Reading a Nanobody Interface on a TrkA-C Domain, One Mutation at a Time

The most distinctive residue of this site is a phenylalanine on a helix near the end of the target chain, an aromatic ring exposed where a binder can cover it. The target is a TrkA-C domain-containing protein from Prevotellaceae, and the binder is a nanobody. Structures and outcomes here are all computed: a structure prediction model's score for the interface, not a laboratory assay, settles each verdict.

Target sequence: MSSSWFIVLGEMSVLFICLYWYLQHNHERKFAVVIEHDSIEGLTLGKVEELISRRFVVREIRLADSSNCIVHPDDDTVLHHGDHLLIQARPHEIEPIIAFLGQRENTTK
Starting nanobody: QVQLVETGGGLVQAGGSLRLSCAASGNTSGIVITGWFRQAPGKQRELVAAIFRGGSTGYADSVKGRFTISRDNTKGSVYLQMNSLKPEDTAVYYCAAVKRESYYDATRYWGRGTQVTVSS

Folding the sequences together gives this model.
């Protein structure tokens, strides 16, 4: 195998590693967040997005006062203290959401 | 209506510190959240830290351990102590306040912003 082929293979490996890290860093993931601030009580999902200047996707809300959940909640869904939100976002996009809403919980549930 | 004025921005070397101040005036009763947003050129404005009426705080992960938000209850001023500053902290920093209008509604007020520049 010529040295030219060895250099080409090396360059392709670096590109794949960079692409892999780029895709992993920017891939949307699911995060669970618990509403921990009473000041948020009663606001809708749409109002929260407006207040933090960030739209984000909520997959489901597990209600604090029942065993029920809301799948694919719309922007008119009212949030309550203790609700568990399953949010789909890129890892770096979750930071403002956590800062405003509350504590990230383990995604196992 | 609420007016917010930021002070304390400027130029600082990496590793340095700055303290931002936000003073609120006007009809400030009903403010339940005060916080700091930042916007770097070409990026979306993002929430950095918030302090809630009950005294609890929230931080973006990128600033935890380096930034501290606090409130002077006698003056009603809110501060952002920024330590261990990095060039990536360079942005315009905006104070924002959230005032509850009713159980279902709140209004957000913005300050004019203060530039923070961190040189290497």
């Amino acid at each position: 195998m010529s040295s030219s082929w060895f250099i080409v293979l090396g360059e392709m490996s670096v590109l794949f590693i960079c692409l892999y890290w780029y895709l992993q860093h920017n891939h949307e993931r699911k995060f669970a967040v618990v509403i921990e601030h009473d000041s948020i009580e009663g606001l809708t999902l749409g109002k929260v997005e407006e207040l933090i200047s960030r739209r984000f996707v909520v997959r489901e809300i597990r209600l604090a006062d029942s065993s029920n959940c809301i799948v694919h909640p719309d922007d008119d869904t009212v949030l309550h203290h203790g609700d568990h939100l399953l949010i789909q976002a890129r890892p770096h996009e979750i930071e403002p959401i956590i800062a405003f809403l509350g504590q990230r919980e383990n995604t196992t549930k | 209506q609420v007016q917010l004025v930021e002070t304390g921005g400027g130029l600082v070397q990496a590793g340095g510190s700055l303290r931002l101040s936000c003073a609120a005036s006007g009809n400030t009763s009903g403010i339940v959240i005060t916080g700091w947003f930042r916007q770097a050129p070409g990026k979306q404005r993002e929430l950095v830290a918030a302090i809630f009426r009950g005294g609890s705080t929230g931080y973006a992960d990128s600033v935890k351990g380096r930034f501290t938000i606090s409130r002077d209850n006698t003056k009603g001023s809110v501060y952002l102590q920024m330590n261990s500053l990095k060039p990536e902290d360079t942005a315009v920093y905006y104070c924002a306040a959230v005032k509850r209008e009713s159980y279902y509604d709140a209004t957000r007020y913005w300050g004019r912003g203060t530039q923070v520049t961190v040189s290497s």

Numbering runs sequentially along each chain shown, so the nanobody numbers follow no antibody scheme. The phenylalanine is the target's F100. In the starting model, the binder's I33 (CDR1) and F52 (CDR2) pack against it. Around it lie two other kinds of surface. One is a polar stretch, H37 to G42, where a short helix gives way to a loop. The other is a helix carrying K47, E50 and L51. The binder's long CDR3 covers most of both, with R100 and Y103 near E41, D105 near K47, and R108 near E50, L51 and S53. The starting nanobody is the first template, and a mutant replaces it only by outperforming it.

The first mutant carries D105→R. In the template, D105 sits in CDR3 and forms a salt bridge with the target's K47. The mutant underperforms the template in silico, and the template stays. The model gives no reliable placement for R105, so its contacts can't be read. A likely reason is charge: arginine puts a positive group where the target already has one.

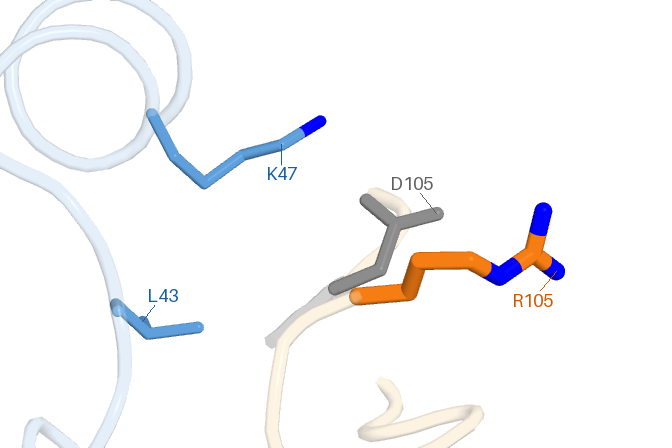
Close-up of D105→R near the target's L43 and K47, with the old side chain gray, the new one orange and the target's residues blue. Dashes in these pictures mark polar contacts in a single prediction; the discussion ignores those that don't recur across predictions.

The next mutation is E101→S, also in CDR3. E101 has no steady contact with the target. The mutant far outperforms the template in silico and becomes the new template. S101 has no steady contact either. Elsewhere, the binder's F52 now also packs on the target's I40, while D61 loses its packing on E95. These small shifts don't explain so large a gain, and the cause stays open.

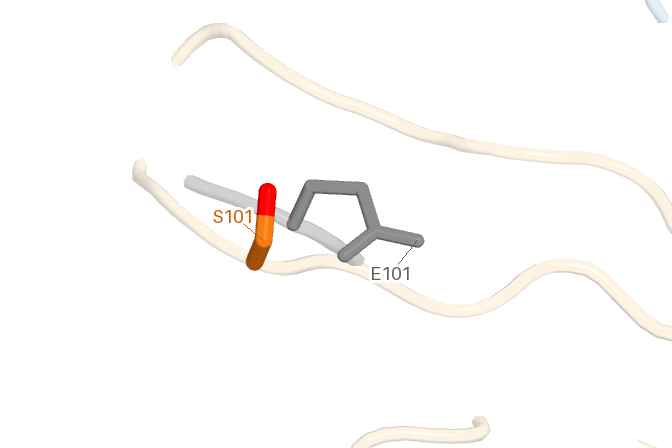
Close-up of E101→S, where no target residue is close enough to be drawn.

Y59→H changes a residue at the end of CDR2. Y59 only grazes the target's I98 and A99, on the same helix as F100. The mutant underperforms the template in silico and is set aside. H59 grazes A99 alone, although the binder's D61 regains its packing on E95. Histidine is more polar than tyrosine, which may suit this apolar patch less well.

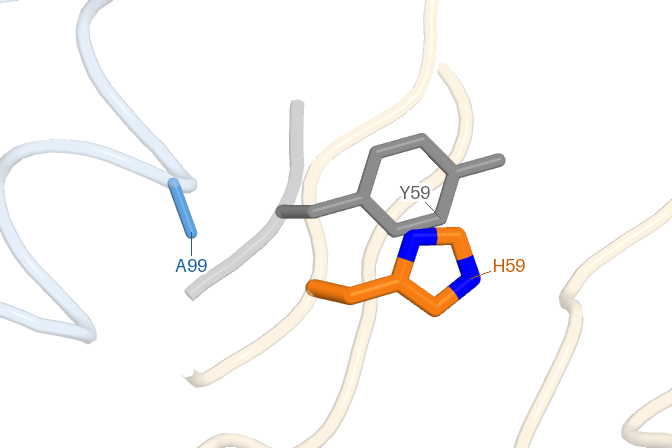
Close-up of Y59→H beside the target's A99.

Y104→H returns to CDR3, where Y104 packs on the target's V78. This mutant outperforms the template in silico and replaces it, so the template now carries E101→S/Y104→H. H104 still packs on V78, and its side chain adds a hydrogen bond to the backbone of G42. The binder's F52 also gains packing on S39. The added polar contact, made without giving up the apolar one, is a plausible reason for the gain.

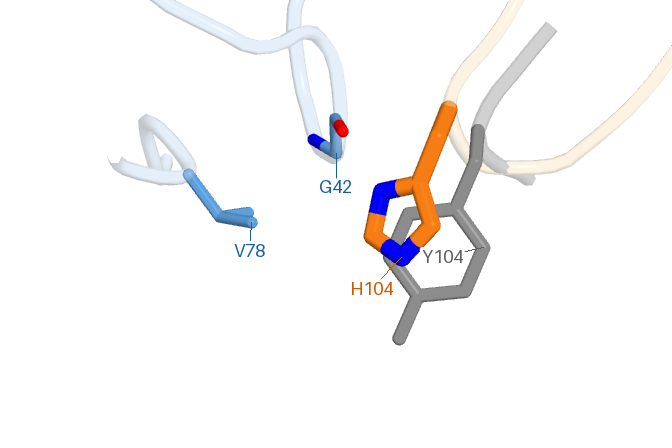
Close-up of Y104→H with the target's G42 and V78.

S56→T is a conservative mutation in CDR2, where S56 hydrogen-bonds to the target's H37. The mutant matches the template in silico, and the template is kept. T56 makes the same hydrogen bond. Both side chains carry a hydroxyl, and the extra methyl of threonine seems to matter little here.

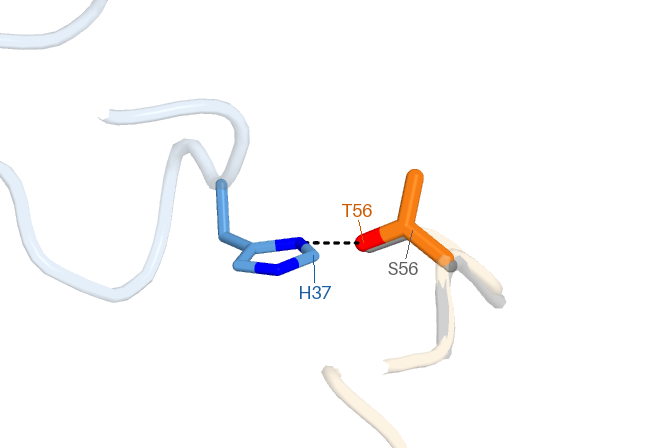
Close-up of S56→T with the target's H37.

Y103→D tests the middle of CDR3. Y103 hydrogen-bonds to the target's E41 and packs on both E41 and G42. The mutant far underperforms the template in silico. D103 makes only loose contact with E41, G42 and L43, and a new backbone hydrogen bond from the binder's R53 to S39 doesn't make up for it. Aspartate probably suffers from placing a negative charge beside the acidic E41.

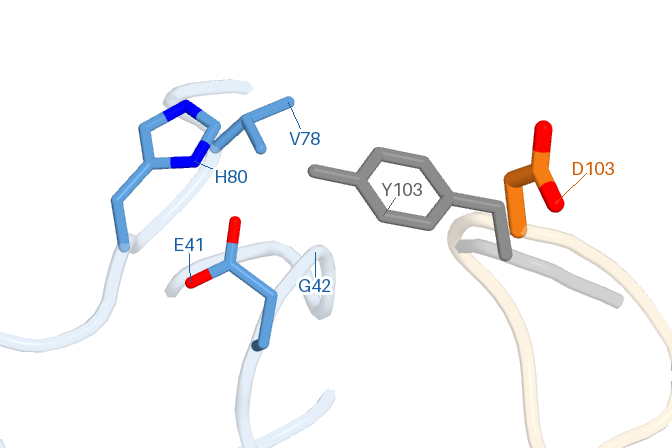
Close-up of Y103→D with the target's E41, G42, V78 and H80.

Y59→V/A106→N pairs two sites. Y59 grazes I98 and A99 of the target; A106, in CDR3, forms a backbone hydrogen bond to K47 and packs on L51. The double mutant far underperforms the template in silico. Neither new residue is placed reliably, so the model shows no contacts to compare. The polar side chain of asparagine may sit poorly against L51, but this mutant alone can't divide the blame between its two mutations.

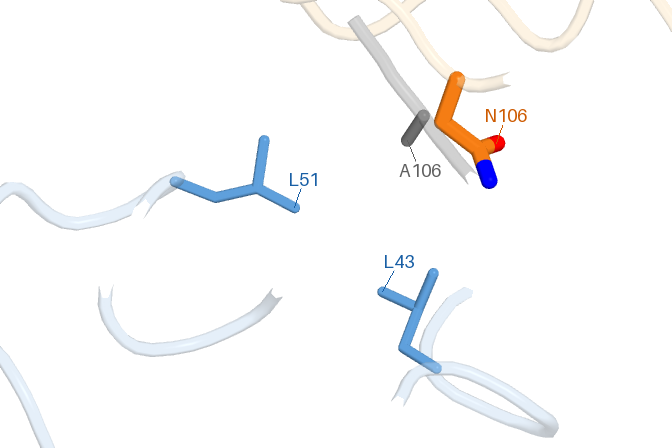
Close-up of A106→N, from the Y59→V/A106→N mutant, laid onto the earlier design's pose near the target's L43 and L51.

R100→K/Y103→N changes two CDR3 residues that meet the same target loop. The side chain of R100 hydrogen-bonds to the backbone of S39 and E41 and packs on L43, while Y103 holds E41 and G42. The mutant far underperforms the template in silico. K100 keeps every listed contact of R100, whereas N103 merely grazes G42. Two framework contacts also vanish: Q44's hydrogen bond to the target's R54 and D61's salt bridge with R104. The visible local loss is at 103, where asparagine has no aromatic ring, but the pairing leaves the share of each mutation unproven.

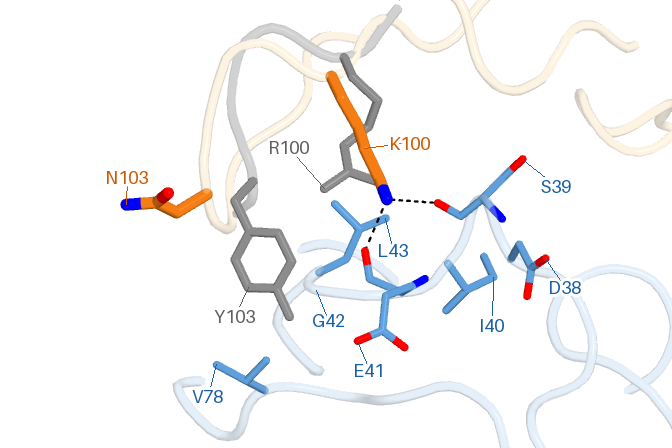
Close-up of R100→K/Y103→N with the target's D38, S39, I40, E41, G42, L43 and V78.

Y103→R puts a positive charge at that same CDR3 position, where the template's tyrosine bonds to E41 and packs on E41 and G42. The mutant underperforms the template in silico. R103 makes only loose contact with E41, G42 and L43, with no hydrogen bond. In the framework, Q44 now packs on R54 instead of hydrogen-bonding to it, and D61 packs on E95. An opposite charge facing E41 apparently doesn't replace tyrosine's combination of ring and hydroxyl.

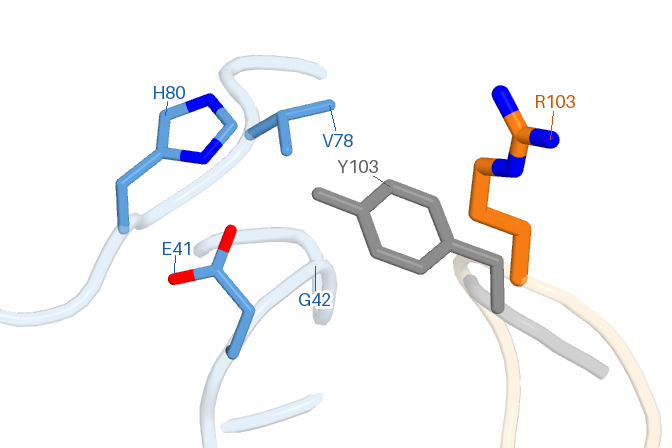
Close-up of Y103→R with the target's E41, G42, V78 and H80.

R108→W lies at the far end of CDR3. The side chain of R108 hydrogen-bonds to the backbone of E50 and L51 and to S53, and it also packs on L51. The mutant far underperforms the template in silico. W108 keeps a hydrogen bond to the backbone of L51 and packs on L51 and F100, but the bonds to E50 and S53 are gone. The binder's F37, Q44 and L47 also lose contacts with I52, R54 and F100 respectively, while H104 gains packing on T44. Tryptophan has fewer hydrogen-bonding groups than arginine, and its extra apolar surface seems not to compensate.

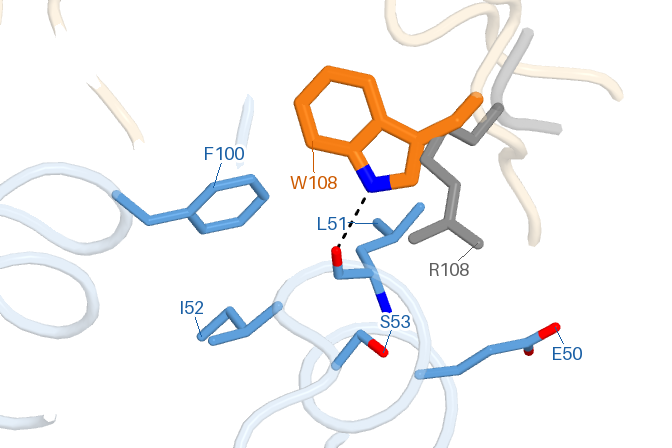
Close-up of R108→W with the target's E50, L51, I52, S53 and F100.

R100→D reverses the charge at a CDR3 residue whose side chain hydrogen-bonds to the backbone of S39 and E41 and packs on L43. The mutant far underperforms the template in silico. D100 has no dependable position in the model, so no new contacts can be described. A negative charge near the target's E41 is a likely handicap.

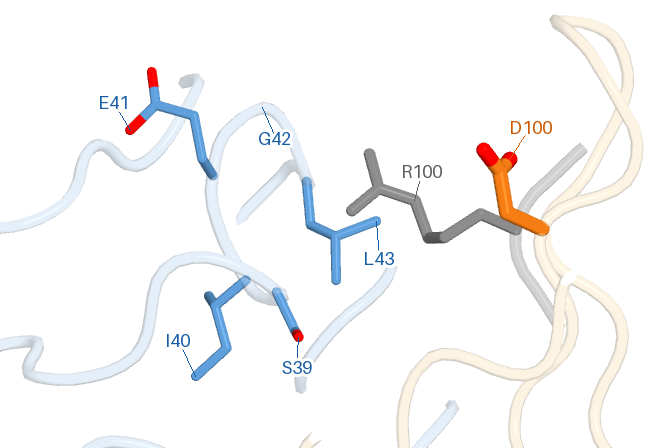
Close-up of R100→D, laid onto the earlier design's pose, with the target's S39, I40, E41, G42 and L43.

T57→I/A106→F joins a CDR2 residue that grazes H37 to the CDR3 alanine that packs on L51 and forms a backbone hydrogen bond to K47. The mutant far underperforms the template in silico. I57 still grazes H37. F106 keeps the backbone bond but packs on L43 instead of L51. In CDR1, V32 and I33 both lose their packing on S39, and Q44 loses its bond to R54, though R53 gains a backbone hydrogen bond to S39. The bulk of phenylalanine may disturb a close fit, but the two mutations aren't tested apart.

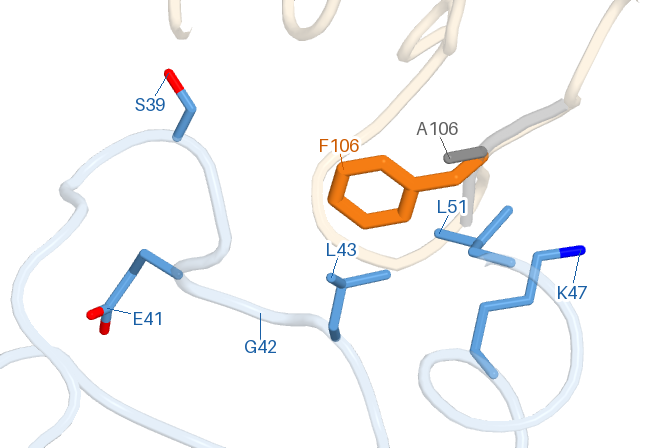
Close-up of A106→F, from the T57→I/A106→F mutant, with the target's S39, E41, G42, L43, K47 and L51.

Y59→V now appears alone, replacing the CDR2 tyrosine that grazes I98 and A99. The mutant matches the template in silico, and the template is unchanged. V59 grazes A99, while D61 packs on E95 and Y103 gains a hydrogen bond to H80. Valine is smaller than tyrosine but still apolar, which may be enough here. The result also bears on the earlier Y59→V/A106→N mutant: since valine at 59 costs nothing by itself, that drop depends on A106→N, alone or in combination.

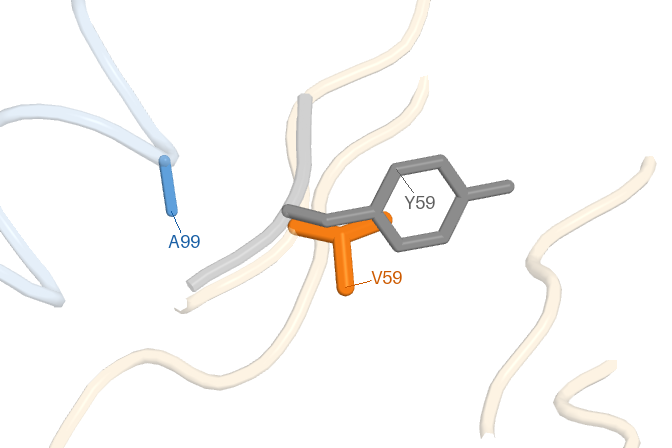
Close-up of Y59→V beside the target's A99.

H104→L changes the CDR3 histidine whose side chain hydrogen-bonds to the backbone of G42 and which packs on V78. The mutant far underperforms the template in silico. L104 only grazes G42, and the neighboring salt bridge between the binder's D105 and the target's K47 disappears as well. Leucine's side chain can't form a hydrogen bond, which probably accounts for part of the drop.

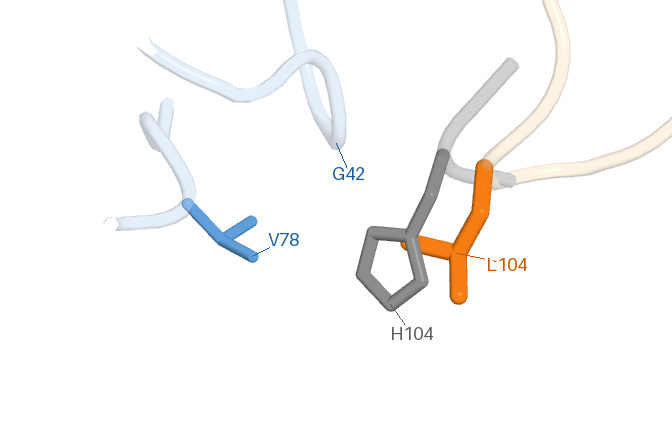
Close-up of H104→L with the target's G42 and V78.

I33→Y enlarges a CDR1 residue that packs on S39 and F100. The mutant far underperforms the template in silico. Y33 can't be located with confidence, so its contacts are unknown. One possibility is that the larger, more polar side chain doesn't fit the space isoleucine fills.

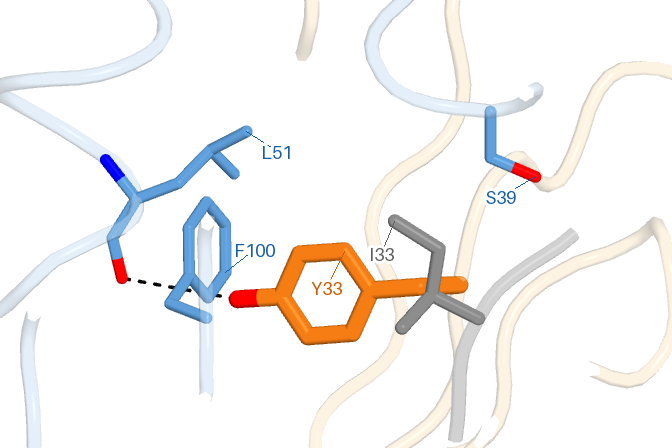
Close-up of I33→Y with the target's S39, L51 and F100.

F52→N removes an aromatic ring from CDR2. F52 packs on H37, S39, I40 and F100 of the target. The mutant far underperforms the template in silico. N52 does no more than graze A99. Also gone are V32's backbone hydrogen bond to S39, Q44's bond to R54 and L47's packing on A99. A small polar side chain is a poor substitute for a ring that covers so much of this surface.

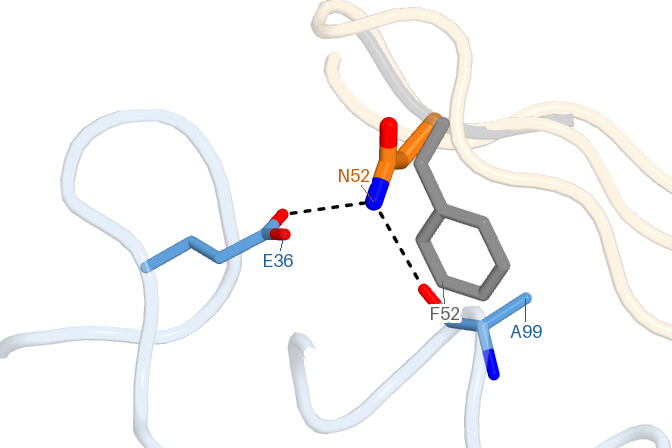
Close-up of F52→N, with the old binder laid onto the new pose, near the target's E36 and A99.

R53→S/V98→I combines CDR2 and CDR3. R53 only grazes S39, and V98 packs on L51. The mutant outperforms the template in silico and becomes the new template, now carrying E101→S/Y104→H/R53→S/V98→I. S53 hydrogen-bonds to S39 through both its backbone and its side chain, and I98 packs on F100 as well as L51. A small hydroxyl at 53 and a slightly larger apolar side chain at 98 both look favorable, but the gain can't be assigned to either one.

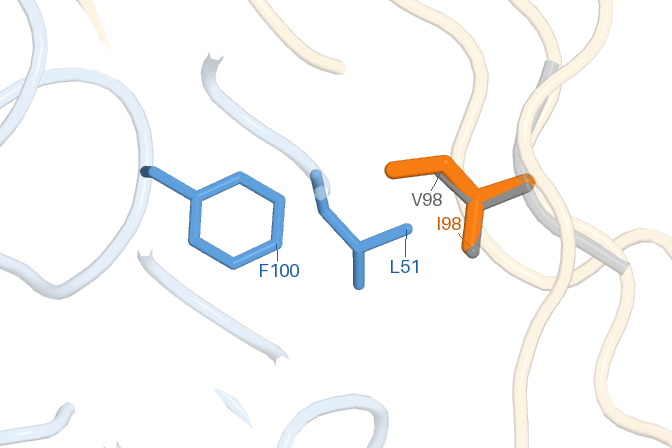
Close-up of V98→I, from the R53→S/V98→I mutant, with the target's L51 and F100.

G54→Y/R100→T adds bulk in CDR2 and shortens a side chain in CDR3. G54 grazes S39; R100 hydrogen-bonds to the backbone of S39 and E41 and packs on L43. The mutant far underperforms the template in silico, and the template stands. Neither Y54 nor T100 is placed with confidence. Threonine is shorter than arginine and uncharged, so it may fail to reach the same partners, but a burden from Y54 can't be excluded.

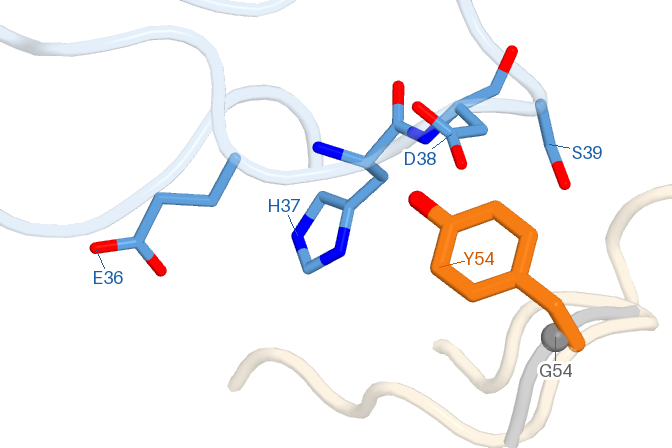
Close-up of G54→Y, from the G54→Y/R100→T mutant, laid onto the earlier design's pose, with the target's E36, H37, D38 and S39.

The series ends here, and the overall best is the template carrying E101→S/Y104→H/R53→S/V98→I. It far outperforms the starting nanobody in silico, with a confidently predicted interface. Whether it binds in reality is unknown.

Final nanobody: QVQLVETGGGLVQAGGSLRLSCAASGNTSGIVITGWFRQAPGKQRELVAAIFSGGSTGYADSVKGRFTISRDNTKGSVYLQMNSLKPEDTAVYYCAAIKRSSYHDATRYWGRGTQVTVSS

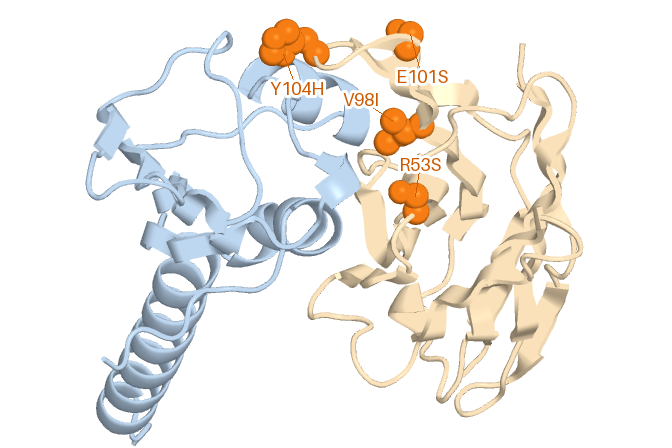
The whole final complex, with the target pale blue, the binder pale orange and the side chains that differ from the start shown as orange spheres.

What this target wants, as far as the predictions favor anything, is apolar cover over F100 and precise polar contacts around it. The binder's I33 and F52 supply the cover, joined by L47 and I98; tyrosine at 33 and asparagine at 52 both fare far worse. Position 59, at the edge, tolerates valine as well as tyrosine but not histidine, so an apolar character seems to matter more there than size.

Along the loop from S39 to G42, the predictions favor tyrosine at 103, since aspartate and arginine each do worse, and asparagine does too in a paired mutant. They favor arginine at 100: aspartate fails alone, threonine fails beside another mutation, and lysine, tested only in a pair, remains unresolved. At 104, histidine is preferred to both tyrosine and leucine, consistent with a need to hydrogen-bond to G42 while packing on V78. Near S39 and H37, small hydroxyl side chains suit positions 53 and 56, though the evidence at 53 comes from a pair.

On the K47 helix, an acid at 105 answers the lysine, and arginine at 108 serves E50, L51 and S53 better than tryptophan does. Alanine at 106 is the safest choice, because both larger replacements accompany large drops, though neither was tried alone. The things to avoid are a positive charge facing K47, a negative one near E41, and the loss of apolar cover at F100. E101→S adds a caution: a large predicted gain can come from a residue that never steadily touches the target.